A histidine sits on a loop of the target, an HxlR family transcriptional regulator from Actinomycetes, between an aspartate and an arginine. Around it, loops and helices form a site rich in positive charge, with tyrosines and a leucine offering nonpolar surface.

Target sequence: MSNFDVFLSDCPARTTLGLIGNTWVAVVLVALGEQPRRYTALQARIGGISKKMLTQTLRDLERHGLVARPADHRYHLTELGRSLLDPIGALVRWAEEHTDELLDAQSVAR

Starting design, an 87-residue minibinder: SIEEAIEKAVEKAAKLLLKYVDENLNKNLTEDDLHDYFYKEFERIFEEESGYKVSDIKKELEDDAIQKLDEIMYAAFKRKERRRAAQ

The two are predicted to dock like this:
């Protein structure tokens, strides 16, 4: 039975929200949205990611059906993975548009 | 063990990759050329050493092997670029 109430503990949408709330998940999806990439190219594209974190993030994304590694050994977005680029892009645009406001709030709230 | 067979296959294929690059330095091989050669040799040697196909091993072991191969291939490609620039 489908449950789409985000306030319930078993809501399936919470899994997706938790997943994309991970910074590395979002950044890996964006990098693969630019083009398919082999492991070393992906690590080089993403500033600051460790091998441990990249490997773990890719495994998580594969487990959720968002990323695949076909015979060319490049990581590709699946159709489902690509569908997340719009929501993620909206979050990135919001953050960029409100950077000054967010920084001001942090200074006041301290 | 499967892990030992992977390590042996990686090591042997890496030596073949470096030789392949050196023998073909004038052809300006691409990353895809190196990748395709390297992975093909790794698969062949792994099957010889273990009796299994790479597709038959545990997903985590396959992932680790592919990551290692990609790191070695990238280093070989950069070495090729440096040697071509010195010509």
């Amino acid at each position: 039975m489908s449950n789409f109430d985000v306030f319930l503990s078993d809501c399936p949408a919470r899994t997706t929200l938790g997943l994309i709330g991970n910074t590395w998940v979002a950044v890996v999806l964006v990098a693969l949205g630019e083009q398919p990439r082999r492991y070393t190219a992906l690590q080089a594209r993403i500033g600051g990611i460790s091998k441990k974190m990249l490997t773990q993030t890719l495994r998580d994304l594969e487990r959720h059906g968002l990323v695949a590694r076909p015979a060319d050994h490049r990581y590709h977005l699946t159709e489902l993975g690509r569908s997340l680029l719009d929501p993620i892009g909206a979050l990135v645009r919001w953050a960029e548009e409100h950077t000054d406001e967010l920084l001001d709030a942090q200074s006041v709230a301290r | 063990s499967i892990e030992e067979a992977i390590e042996k296959a990686v090591e042997k294929a890496a030596k073949l990759l470096l030789k392949y690059v050196d023998e073909n330095l004038n052809k300006n091989l691409t990353e895809d050329d190196l990748h395709d050669y390297f992975y093909k040799e790794f698969e062949r040697i792994f099957e010889e050493e273990s009796g299994y196909k790479v597709s038959d091993i545990k997903k985590e072991l396959e992932d680790d092997a592919i990551q290692k191969l990609d790191e070695i291939m990238y280093a070989a490609f950069k070495r090729k670029e440096r040697r071509r620039a010195a010509q």

Every structure and outcome here is a computer model's prediction, untested by experiment. The binder meets the target through its second and third helices. At each step, swaps are made in the binder and compared with the parent, the best design so far.

## Step 1: Positions 32, 39, 62 and 71

Together, D32->V, Y39->Q, E62->G and E71->K are predicted to be severely damaging. In the parent, D32 on helix 2 forms salt bridges with target R38 and R74, and E71 on helix 3 with target K51. Valine removes one negative charge and lysine reverses the other, plausibly undoing both attractions. The variant cannot be placed reliably, so its contacts are unknown.

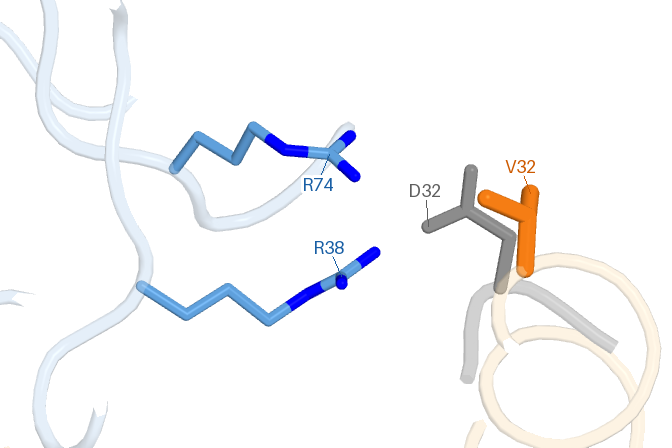
D32->V near target R38 and R74, overlaid on the parent's pose, with the old side chain gray, the new one orange and target residues blue. Here and below, any dashes link polar atoms that lie close in one sampled model; only those that persist from model to model count as bonds in the text.

## Step 2: Positions 32, 62, 70 and 71

With D32->T, E62->R, D70->N and E71->T, the modelled interaction gets much weaker. The parent's D70 hydrogen-bonds to the backbone of target Y39 and T40. Asparagine has a similar shape but no charge, a likely drawback beside backbone NH groups. All four swaps remove acids, and no dependable pose emerges to separate their effects.

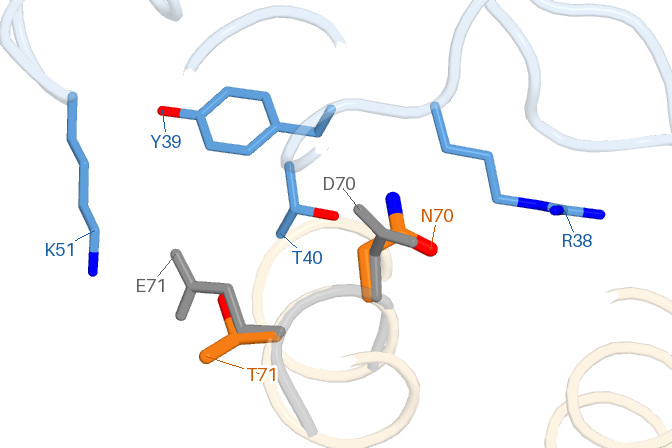
D70->N and E71->T overlaid on the parent's pose, with target R38, Y39, T40 and K51.

## Step 3: Positions 32 and 63

D32->L with D63->E comes out far behind in the prediction. Glutamate preserves the charge with which binder D63 pairs with target R69, whereas leucine cannot form D32's salt bridges. That makes position 32 the likelier culprit, though the binder's placement is uncertain.

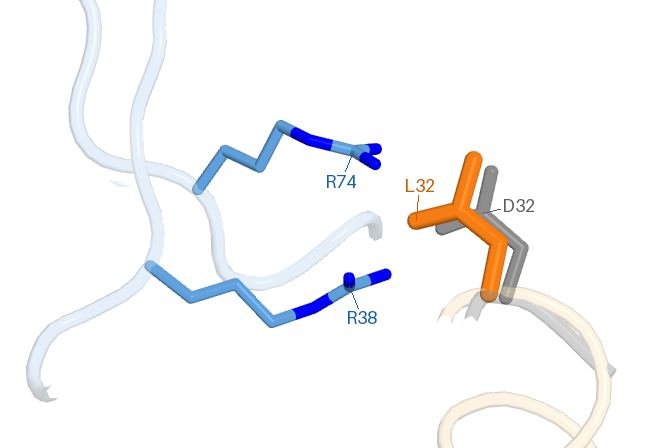
D32->L overlaid on the parent's pose, beside target R38 and R74.

## Step 4: Positions 66 and 71

I66->A plus E71->W gives a poorer predicted binder. The parent's I66, on helix 3, rests against target R69 and H73. Alanine offers less surface, and tryptophan replaces the charged partner of target K51 with a bulky ring. Either could hurt, and the model settles on no trustworthy arrangement.

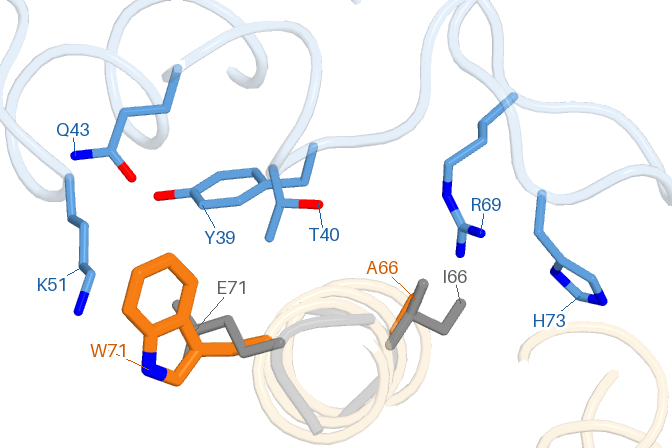
E71->W and I66->A with target Y39, T40, Q43, K51, R69 and H73.

## Step 5: Positions 35 and 67

The pair H35->F and Q67->F is predicted to be damaging. The parent's H35, on helix 2, hydrogen-bonds to target R38 and H73, while Q67, on helix 3, does so to target T55. Phenylalanine side chains cannot make these bonds, a possible explanation that the uncertain pose leaves unconfirmed.

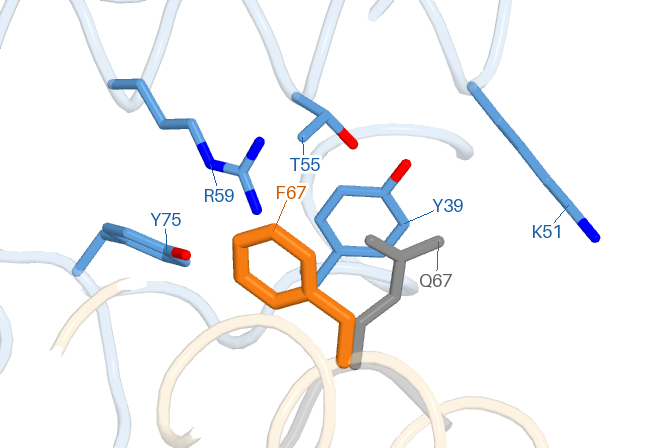
Q67->F among target Y39, K51, T55, R59 and Y75.

## Step 6: Positions 39 and 62

After Y39->F and E62->D, the modelled interaction is far weaker. In the parent, binder Y39 leans on target H73, and binder E62 only grazes target R69. The swaps merely remove a hydroxyl and shorten an acid, yet no reliable pose survives. The known contacts do not explain this.

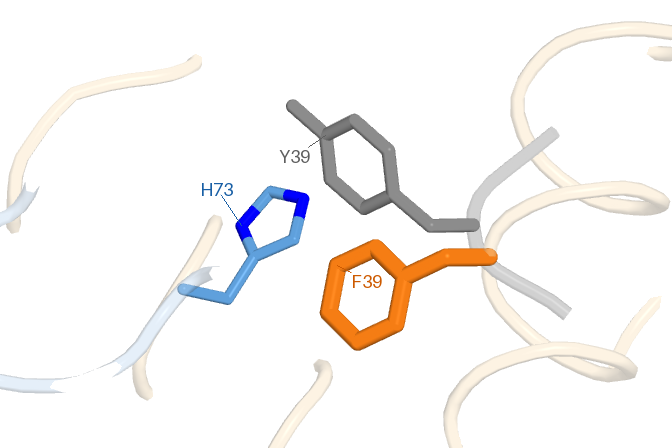
Binder Y39->F next to target H73.

## Step 7: Positions 32 and 67

Combining D32->N and Q67->L makes a much poorer predicted binder, with no dependable placement. Asparagine keeps aspartate's outline without the charge that attracts target R38 and R74. Leucine might still cover target Y39 but cannot hydrogen-bond to target T55. Either polar loss could contribute.

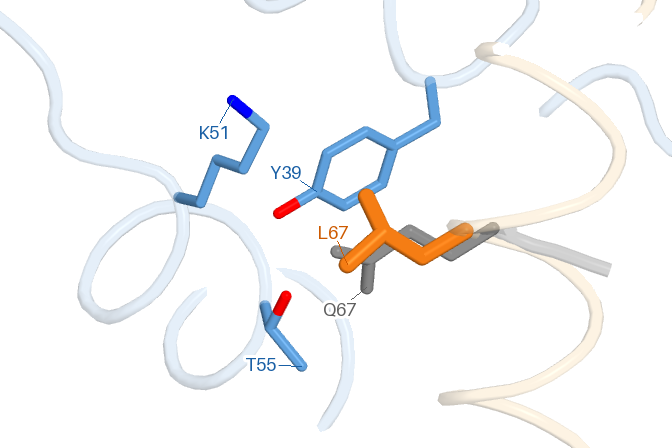
Q67->L with target Y39, K51 and T55.

## Step 8: Positions 35, 39, 67 and 74

The set H35->L, Y39->W, Q67->L and Y74->H falls far behind in the prediction. The leucines remove hydrogen-bonding groups, tryptophan adds bulk near target H73, and histidine shrinks the ring that touches target T40. With the pose unresolved, blame cannot be assigned. The starting design remains the parent.

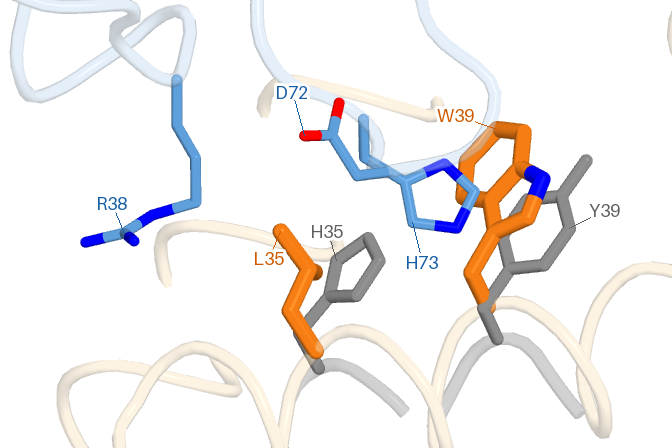
H35->L and Y39->W near target R38, D72 and H73.

## Step 9: Positions 35 and 66

H35->Y with I66->L is predicted to be advantageous. Binder Y35 still lies against target R38 and H73 and hydrogen-bonds to the latter, perhaps suiting the site as a larger ring that retains a polar group. L66 keeps isoleucine's contacts with target R69 and H73. Elsewhere, binder D70 gains a salt bridge to target R38, while Q67 loses its bond to target T55. Both swaps carry forward.

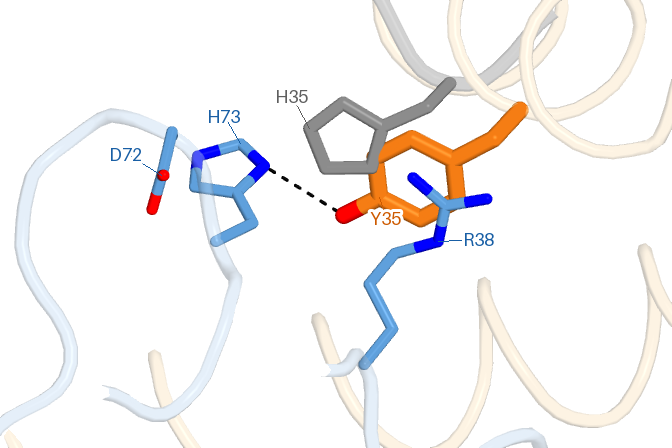
H35->Y with target R38, D72 and H73.

## Step 10: Positions 62 and 67

With E62->K and Q67->H, the modelled interaction gets stronger. Binder H67 stays against target Y39 and adds a hydrogen bond to target Y75, a natural role for a compact polar ring. Binder K62 makes no lasting contact, while E71 now also nestles against target K51. The histidine offers the more direct explanation, and both swaps are kept.

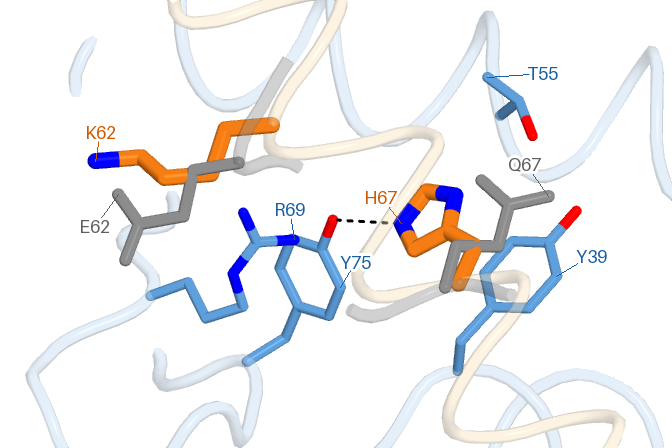
Q67->H and E62->K with target Y39, T55, R69 and Y75.

## Step 11: Positions 22 and 74

D22->E and Y74->A yield a better predicted binder. Position 22, on helix 1, has no steady contact with the target in either form. Binder A74, on helix 3, still touches target T40, so the ring seems dispensable. The contacts do not explain the gain, but this becomes the parent.

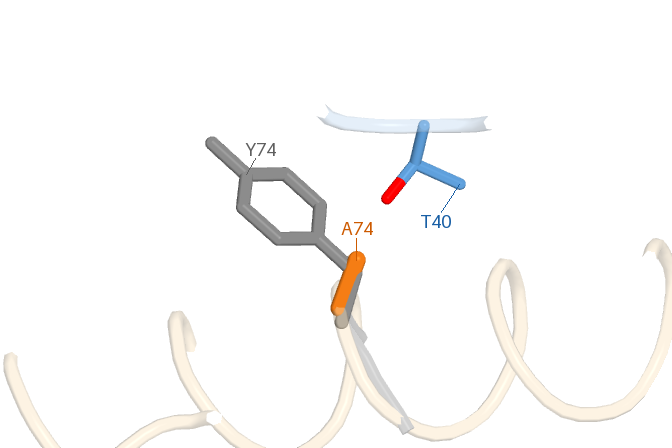
Y74->A beside target T40.

## Step 12: Positions 39 and 67

Y39->H together with H67->W is predicted to be highly damaging. The smaller ring at binder position 39 may cover target H73 less well, and tryptophan may be too bulky for histidine's place by target Y39 and Y75. Both ideas are tentative because the variant has no reliable pose.

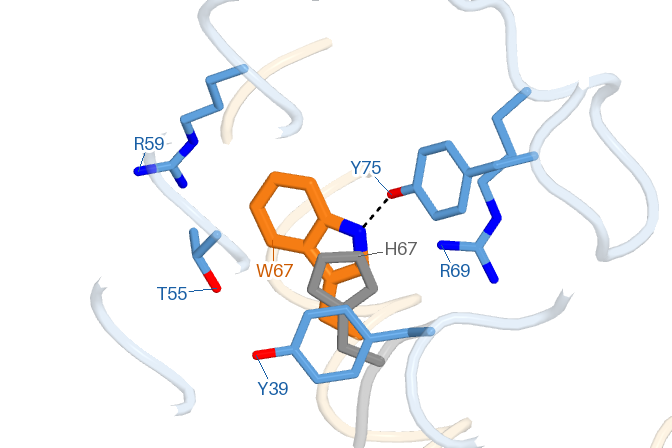
H67->W among target Y39, T55, R59, R69 and Y75.

## Step 13: Positions 67 and 74

The variant with H67->Q and A74->V comes out behind in the prediction. Glutamine still touches target Y39 but loses the hydrogen bond to target Y75, and binder E71 no longer lies as closely against target K51. Valine meets target T40 as alanine does. This supports histidine at 67, without ruling out a cost from valine.

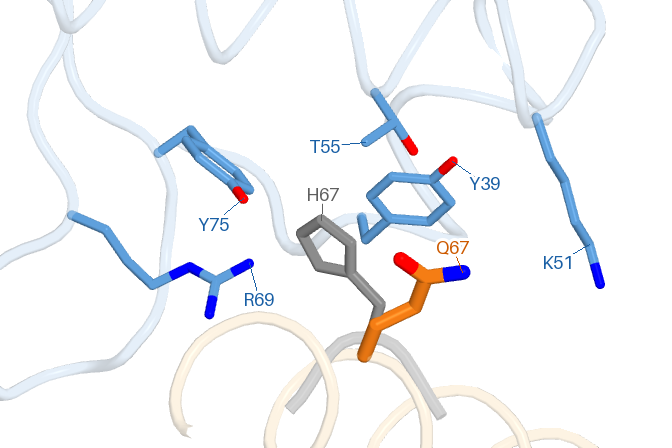
H67->Q with target Y39, K51, T55, R69 and Y75.

## Step 14: Positions 27, 43, 63 and 73

K27->E, E43->K, D63->M and M73->H together strengthen the modelled interaction. The parent's D63, on helix 3, pairs with target R69 but sits near the like charge of target E62. Methionine gives up the pairing, removes the repulsion and fits against target L58, R59, E62 and Y75. It is the likeliest contributor, since binder positions 27 and 43 make no steady contact and 73 only brushes target R38.

Binder E31 also gains a salt bridge to target R74, while Y35 and H67 gain hydrogen bonds to target R69 and T55, respectively. Binder K59 loses its salt bridge to target E62. All four swaps pass into the parent.

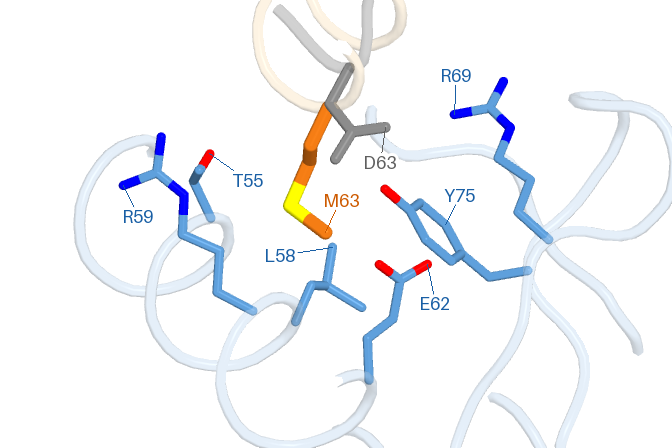
D63->M with target T55, L58, R59, E62, R69 and Y75.

## Step 15: Positions 62 and 71

K62->L with E71->S makes a far poorer predicted binder. In the current parent, K62 forms a salt bridge with target D72, and E71 forms one with target K51 while lying across target Y39 and T40. Leucine and serine lose these pairings and only skim the surface. Binder Y35 and Y39 also lose hydrogen bonds to target D72, suggesting a looser grip on that loop.

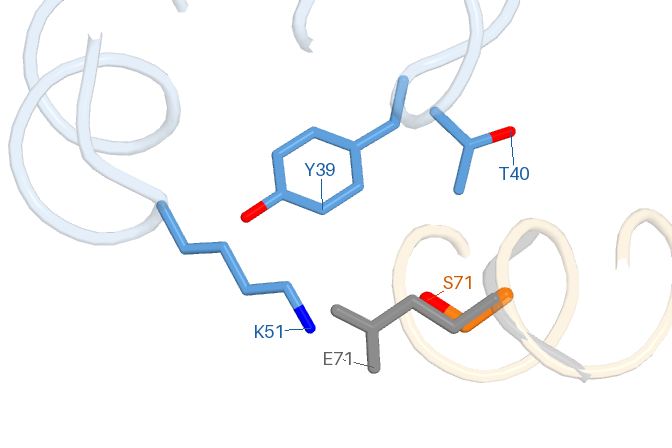
E71->S near target Y39, T40 and K51.

## Step 16: Positions 63 and 67

Under M63->D and H67->E, the modelled interaction weakens sharply. Aspartate regains the salt bridge to target R69, but gives up methionine's packing and again approaches target E62. Glutamate keeps contact with target Y39 but loses the hydrogen bonds to target T55 and Y75. Even on this positive site, added acids seem a poor trade for close fit.

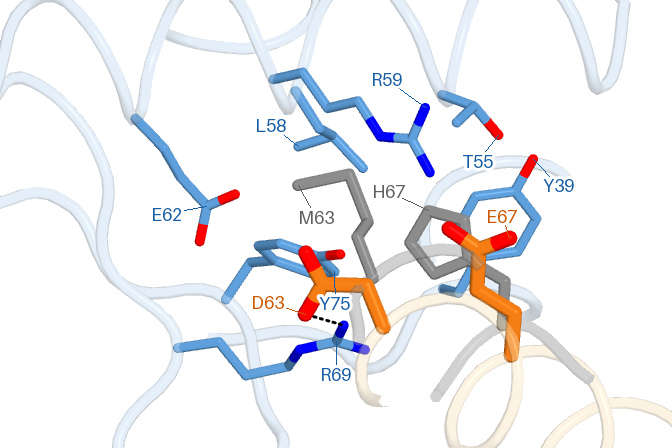
H67->E and M63->D with target Y39, T55, L58, R59, E62, R69 and Y75.

## What this target wants

The best design comes from step 14 and includes the swaps from steps 9, 10 and 11. It is a far better predicted binder than the start, with a confidently modelled interface.

Final design: SIEEAIEKAVEKAAKLLLKYVEENLNENLTEDDLYDYFYKEFKRIFEEESGYKVSDIKKELKMDALHKLDEIHAAAFKRKERRRAAQ

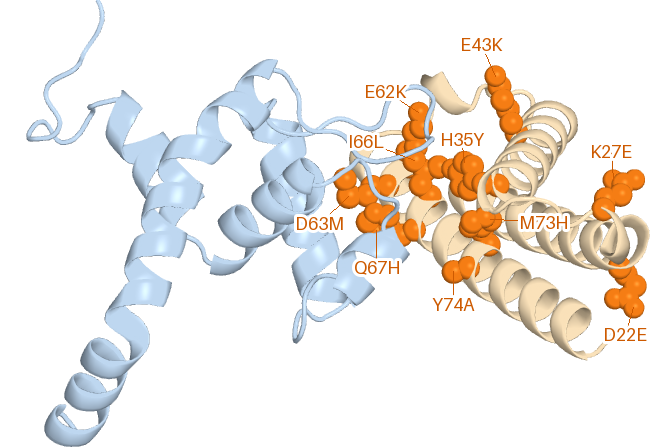
The whole final complex, with the target pale blue, the binder pale orange and side chains that differ from the start as orange spheres.

The predictions favor charges placed opposite specific partners. Binder E31 and D32 face target R38 and R74, D64 faces target R59, E71 faces target K51, and K62 faces target D72. Binder D70 joins target R69 and the backbone of target Y39.

Among these charges, they favor polar rings and nonpolar packing. Binder Y35 and Y39 hydrogen-bond to the loop around target D72, and H67 to target T55 and Y75. Binder M63 covers target L58 and Y75, L66 rests on target R69, and a small alanine suffices at 74.

The predictions argue against removing the acids at binder positions 32, 70 and 71, replacing Y39, putting an acid at 63, or exchanging H67 for a bulkier or acidic residue. Because every step combines swaps, each preference remains an inference.